Nanobody mutations at the interface with ribosomal protein L30e

Target, 50S ribosomal protein L30e from a Thermoplasmata archaeon: MNAVDIIRNLSRQGKVLYGADQARKSLERGIEVKLIIMAKNCPKDKREKIEKLAVERKVPIYYYDDTAENLGILCGKPFVVTTLTVLDNGSVDISPLLSGVSNYE

Starting nanobody (VHH): QVQLVESGGGLVQAGGSLRLSCAASGSNGNFLLQGWYRQAPGKQRELVATILFSGGTDYADSVKGRFTISRDNAKNTVYLQMNSLKPEDTAVYYCRHRPAVSRGGVSYWGQGTQVTVSS

Modelled complex:
Amino acid sequence: MNAVDIIRNLSRQGKVLYGADQARKSLERGIEVKLIIMAKNCPKDKREKIEKLAVERKVPIYYYDDTAENLGILCGKPFVVTTLTVLDNGSVDISPLLSGVSNYE
Amino acid sequence: QVQLVESGGGLVQAGGSLRLSCAASGSNGNFLLQGWYRQAPGKQRELVATILFSGGTDYADSVKGRFTISRDNAKNTVYLQMNSLKPEDTAVYYCRHRPAVSRGGVSYWGQGTQVTVSS
């Protein structure tokens, strides 16, 4: 299953939040976050803040290789999505998005 | 497997400069954080300087204005330029690379390079 299909399934079957502000707030509050998905054109200042928090909270970031406009379309939303916060993947297997992790045993 | 090799350490007089390098081999995927940490005898390892995927930098207060972190993505190498060195900078310096997608935030660490600043 490719990344596009996984992200689409997460938006439909998972527990997700939309937007850079929701990602920042979730990380600041210490909510358990499984994964951050970040669009190619997320503004630098928002990206940096989320990156710092993800380091602190030990949360992985998947850098989605397309625009926030297209991420919004993929999620079926009428707005631009710069950042997708995955709180719970449910039955969706996110292992392919984390493929580099298995090399660090 | 990613391997990190530090170089550029050594003995230097106070007020001098050194440039540390950290070359990564076998790298796979993006790194969320790359940086330098140091450990003096009898002390805990402490952050010196970090650089994020986006390019944002952070420095320990004790090194601000004297040390500069940079990277060359084409060479897969991270640098630490250390100017105006002081005896209290004496430590083993370790480079750290934290993958963007890692379970539990696990990082790779170099084996360390000794920096000794004599008065």

The site spanned a target helix bearing R47, E48, E51, K52, A54 and V55, a strand formed by I61, Y62 and Y63, and the C-terminal stretch from L97 onward. Nanobody CDR1 and CDR2 lay against the helix and Y63, while CDR3 met the strand and the C-terminal stretch. Both chains are numbered sequentially, without an antibody scheme, and all mutations are in the nanobody. Nothing was measured in a lab, so every structure and effect here is a computed prediction.

The first design, S54R/Y108K, sharply decreased predicted affinity relative to the starting nanobody. In CDR2, S54 had packed against target R47 and hydrogen bonded to target E51, while Y108 in CDR3 had rested on target Y104. The variant could not be placed reliably. An arginine might have crowded the serine's niche and repelled target R47, but the loss of the aromatic contact could also have mattered.

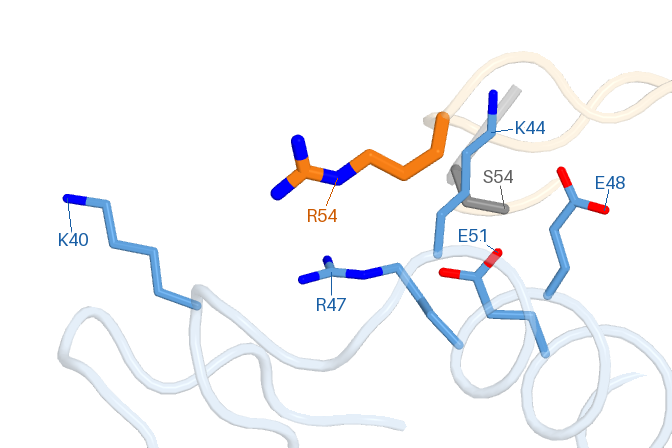
S54R laid onto the earlier pose near target R47, E48 and E51, with the old side chain gray, the new one orange and target residues blue. The close-ups each come from a single predicted structure, whose polar contacts are dashed; the text follows the consensus of the predictions, so the two can differ.

With L32T/L52M, computed binding went far down. L32 in CDR1 had covered target E51, A54 and V55, and threonine no longer reached A54. At CDR2 position 52, methionine kept the leucine's contact with target E51 but lost K52. Thinner nonpolar coverage of the helix was a plausible cause, despite new packing by nanobody R98 and V106.

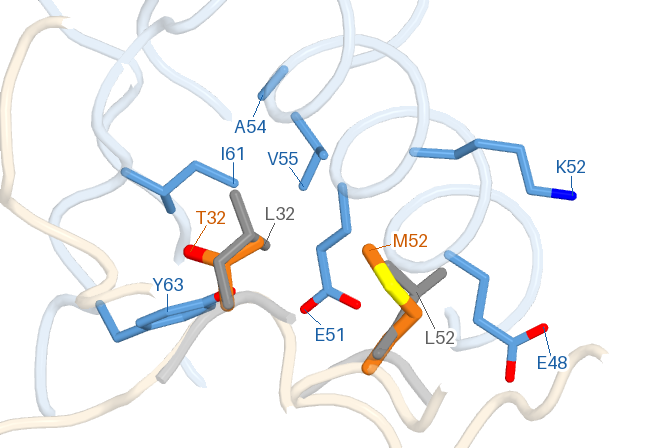
L32T and L52M beside target E51, K52, A54 and V55.

The CDR3 pair V101T/Y108I was predicted to stabilize the complex and became the running best. Threonine retained the valine's packing on target Y62 and L98, added L97, and hydrogen bonded to the backbone of target S99 through both its main chain and its side chain. I108 had no lasting target contact, and nanobody R98 gained packing on target V55. Threonine resembles valine in shape but carries a hydroxyl, which probably suited a spot where nonpolar side chains bordered exposed backbone.

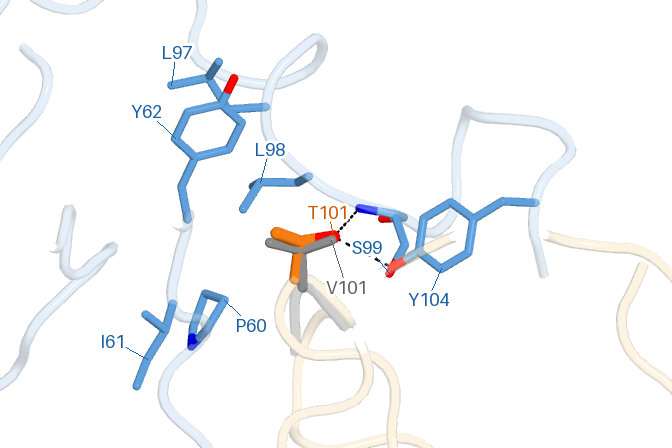
V101T among target Y62, L97, L98 and S99.

L52F/G56R/R98S was predicted to be severely damaging, and left no dependable model. In the running best, L52 lay on target E51 and K52, the backbone of G56 hydrogen bonded to target E48, and R98 bonded to the backbone of target A54, V55 and V59. Added bulk in CDR2 and the shortened CDR3 side chain could not be judged separately.

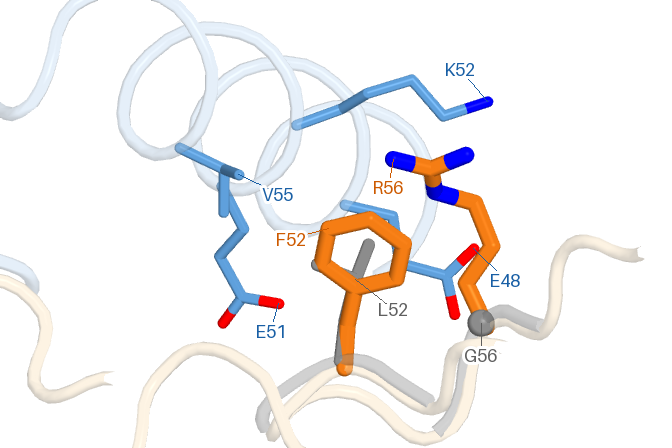
L52F and G56R laid onto the earlier pose near target E48, E51, K52 and V55.

The modelled interface deteriorated greatly with S54N/G55N, for which the binding position was uncertain. S54 had nestled against target R47 and E48 while bonding to E51, whereas G55 had only grazed E48. Asparagine can also hydrogen bond, but this part of CDR2 may have needed small residues to approach the helix.

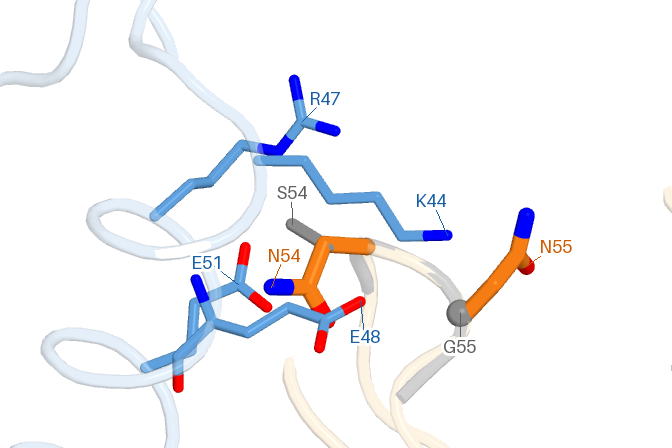
S54N and G55N laid onto the earlier pose near target R47, E48 and E51.

L33F/T101K lowered predicted affinity by a wide margin. In CDR1, F33 touched target V55 just as leucine had. K101 kept the main-chain bond with target S99 but gave up the threonine's side-chain bond and its packing on target L97. Nanobody N30, L52 and R98 also lost packing, suggesting that the larger side chains disturbed the fit more widely.

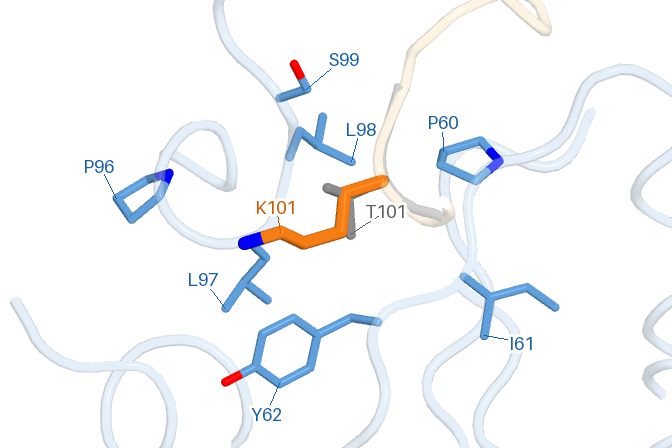
T101K beside target Y62, L97, L98 and S99.

Computed binding went down with L32I/G55K/R103Y. I32 exchanged target A54 for I61, K55 still only brushed target E48, and Y103 in CDR3 added target P60 to the arginine's contact with L98. Nanobody G56 lost its backbone bond to target E48, so replacing the neighbouring glycine may have cost more than the new packing returned.

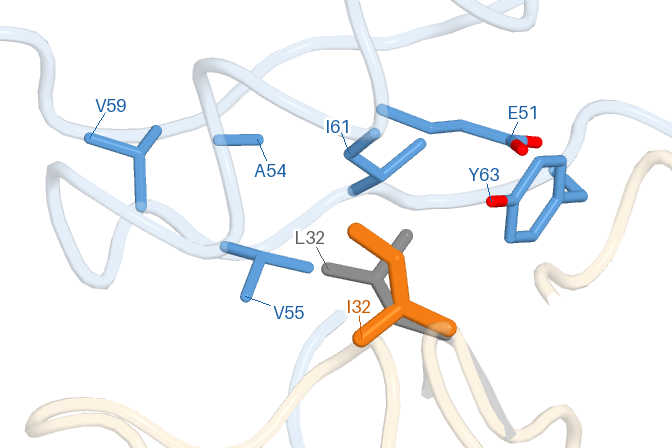
L32I beside target E51, A54, V55 and I61.

G55P/R98H/S102D was predicted to destabilize the complex strongly, and no trustworthy pose emerged. G55 had made only glancing contact with target E48, as had nanobody S102 with target P60 and S99, while R98 had bonded to the end of the target helix. Proline restricts the backbone and histidine lacks arginine's reach, but neither could be singled out.

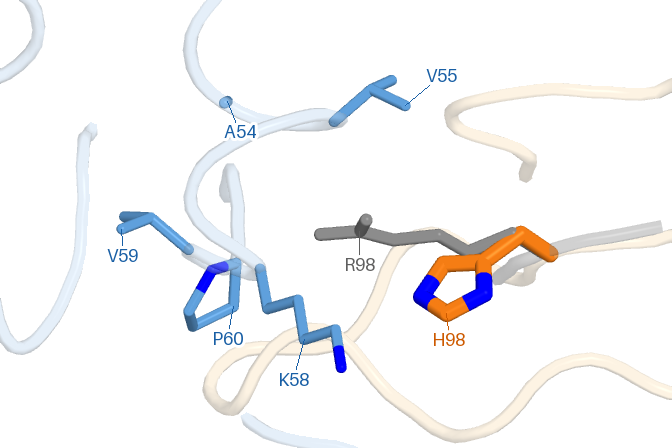
R98H laid onto the earlier pose near target A54, V55, K58 and V59.

For L52Y/G55V/R103L, predicted affinity dropped steeply and the nanobody had no well-defined placement. The design altered the leucine on target E51 and K52, the glycine near target E48 and the arginine on target L98. A ring and a branched side chain together may have been too bulky for CDR2.

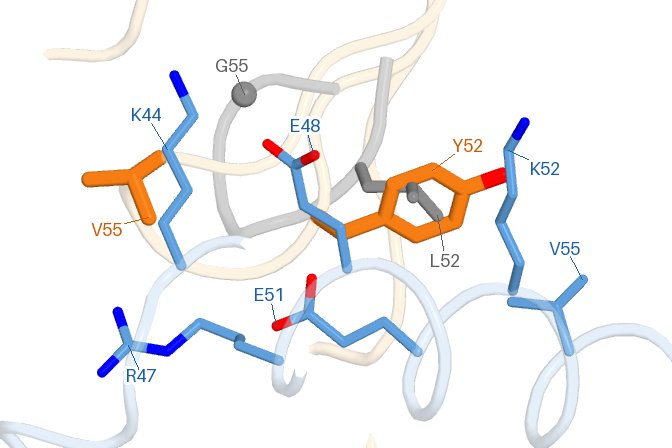
L52Y and G55V near target E48, E51 and K52.

F53L/R103W made the modelled interface deteriorate badly. L53 in CDR2 still packed on target Y63, but W103 only skimmed target L98, where arginine had packed. Nanobody S54 also lost its contact with target R47, and T101 with target L97. The rigid indole perhaps fitted less well than a flexible chain, although a ring was also removed at position 53.

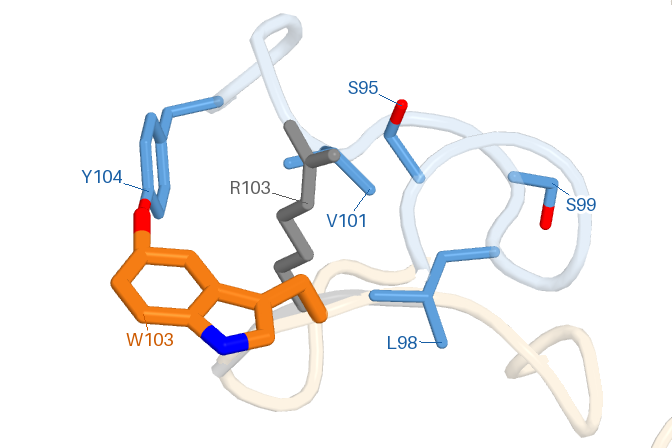
R103W near target L98, S99 and Y104.

N30I/R98Q/I108Y was predicted to be advantageous and became the running best, keeping T101 and restoring the original Y108. In CDR1, isoleucine replaced asparagine against target Y63, plausibly a better partner for an aromatic ring, and Y108 again packed on target Y104. Q98 lost the arginine's backbone bonds and scarcely met target V55, while nanobody L32 lost target A54. The arginine's bonds were therefore dispensable in this combination.

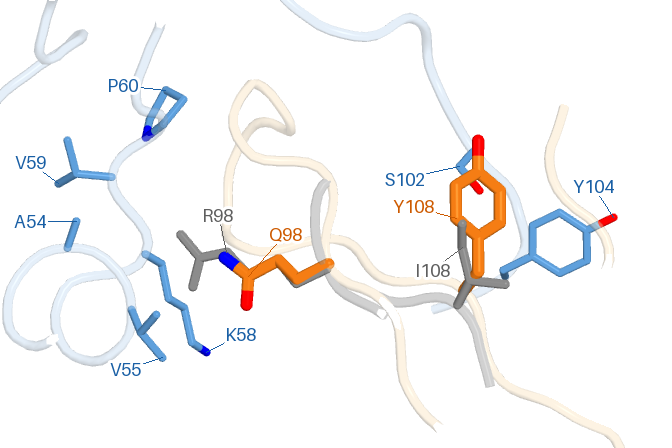
R98Q and I108Y with target A54, V55, K58, V59 and Y104.

A large decrease in predicted affinity followed I30L/L52K/S102I, which yielded no reliable complex. I30 had lain on target Y63, L52 on target E51 and K52, and nanobody S102 at the fringe near target P60 and S99. Lysine at position 52 would have brought positive charge close to target K52, one possible penalty despite the nearby glutamates.

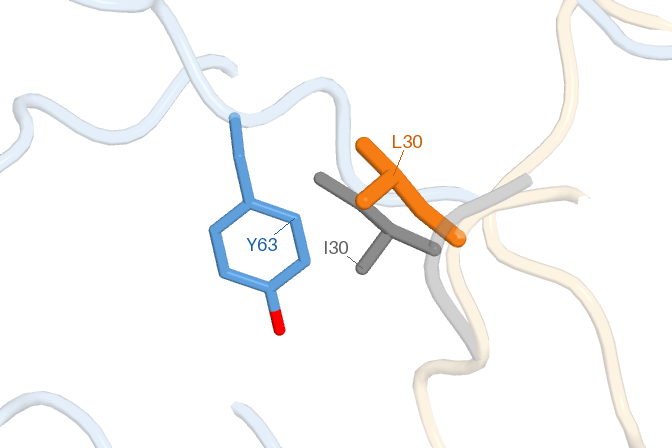
I30L laid onto the earlier pose beside target Y63.

With L32F/R103M/S107T, computed binding fell heavily and the pose was unresolved. L32 had sat among target E51, V55 and I61, R103 had leaned on target L98, and S107 in CDR3 had hardly reached target Y104 and E105. Phenylalanine may have overfilled the space between helix and strand.

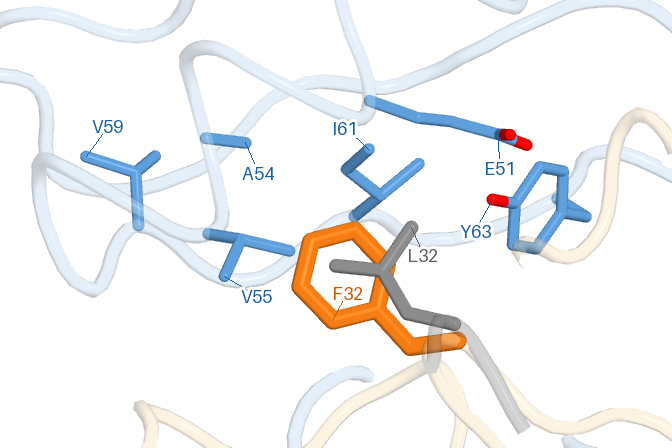
L32F near target E51, V55 and I61.

F53I/G55P/Y108T was predicted to be highly damaging. It removed the rings that had packed on target Y63 and Y104 and put proline in place of the flexible glycine near target E48. No credible pose remained to show which mutation mattered most.

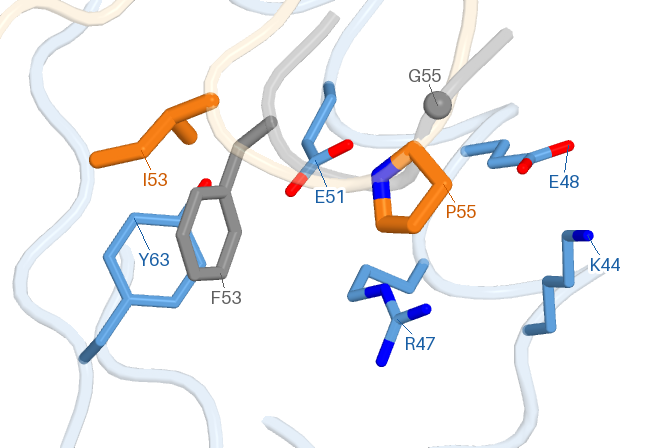
F53I and G55P near target E48, E51 and Y63.

L52V/P99E/G104L was predicted to destabilize the complex greatly, again without a dependable placement. Valine shortened the side chain that had spanned target E51 and K52. Nanobody P99 and G104 had made only faint contact with target S99 and K58 respectively, but proline and glycine may have helped shape CDR3.

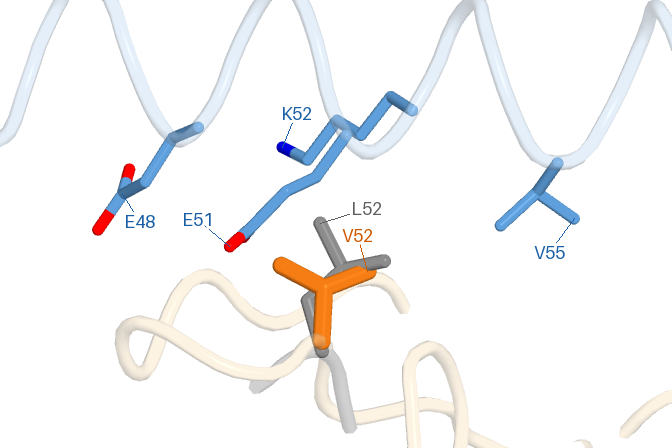
L52V near target E51, K52 and V55.

Predicted affinity decreased with I30L/T101V/S107E, and the nanobody shifted on the target. L30 kept target Y63 and added Y104, while E107 moved to the edge of target K58. Nanobody V101 still packed on target Y62 and L98 but lost L97 and the threonine's hydrogen bonds to S99, and Y108 left target Y104. This was consistent with a useful hydroxyl at position 101.

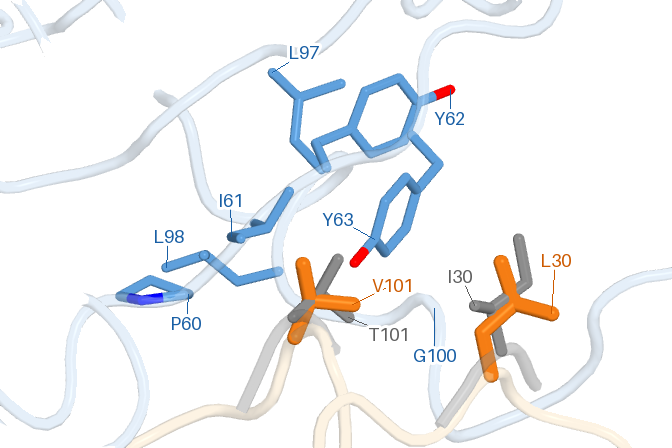
T101V and I30L with target Y62, Y63, L97 and L98.

The modelled interface deteriorated drastically with L32N/L33I, leaving the pose in doubt. Both CDR1 leucines had packed on target V55, with L32 also reaching target E51 and I61. A polar amide was probably a poor match for this largely nonpolar patch, though the altered branching at position 33 could have contributed.

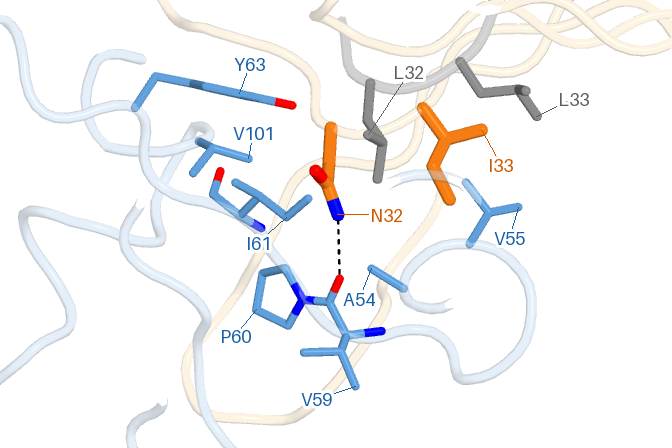
L32N and L33I near target A54, V55 and I61.

G29E/F53Y/V106A increased predicted affinity and became the running best. In CDR1, E29 hydrogen bonded to target S99, where glycine had made no persistent contact. Y53 kept target Y63 and added E51, and A106 in CDR3 packed on target V101 and S102 instead of E105. Nanobody P99 gained packing on target S99, while T101 exchanged a bond to the S99 side chain for one to the backbone of target L97. Y108 lost target Y104. A closer fit to the C-terminal stretch may have explained the gain, but no mutation was isolated.

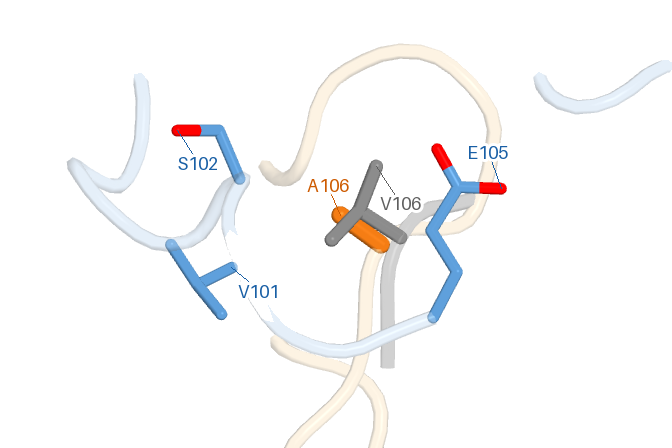
V106A beside target V101, S102 and E105.

With I30L/Y53F/T101V, computed binding went down. L30 and F53 both stayed on target Y63, but F53 lost target E51. Nanobody V101 retained only its packing on target L98, and the hydrogen bonds at this position disappeared, as did the one from E29 to target S99. The polar anchoring seemed to matter, although T101V was again accompanied by I30L.

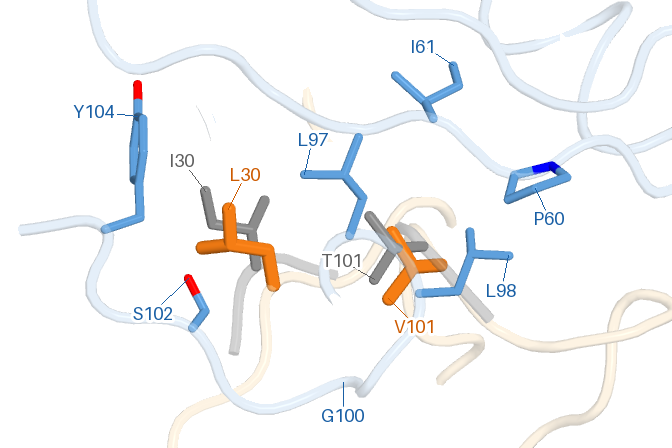
T101V and I30L with target I61, L97 and L98.

The best design overall carried G29E/N30I/F53Y/R98Q/V101T/V106A, with a confidently modelled interface and much higher predicted affinity than the start: QVQLVESGGGLVQAGGSLRLSCAASGSNEIFLLQGWYRQAPGKQRELVATILYSGGTDYADSVKGRFTISRDNAKNTVYLQMNSLKPEDTAVYYCRHQPATSRGGASYWGQGTQVTVSS

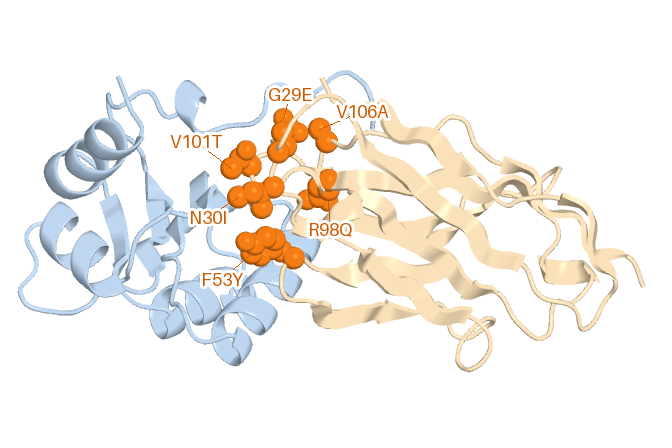
The final complex, with the target pale blue, the nanobody pale orange and side chains that differ from the start shown as orange spheres.

Because mutations always came in groups, the preferences at individual positions remained inferences. Along the target helix, the predictions favored nanobody L32 and L33 over V55, L52 across E51 and K52, and a small, flexible S54, G55 and G56 segment offering hydrogen bonds to E48 and E51. At the target strand, they favored nonpolar I30 and aromatic Y53 against Y63, with the backbone of A100 bonded to I61. At the target's C-terminal stretch, they favored T101 for both packing and backbone hydrogen bonds, E29 as a partner for S99, R103 on L98 and a small A106, while Q98 and Y108 were also retained. The changes they suggested avoiding were replacements of L32, L52 or R103, larger residues at positions 54 to 56, proline at 55, and loss of the hydroxyl at 101.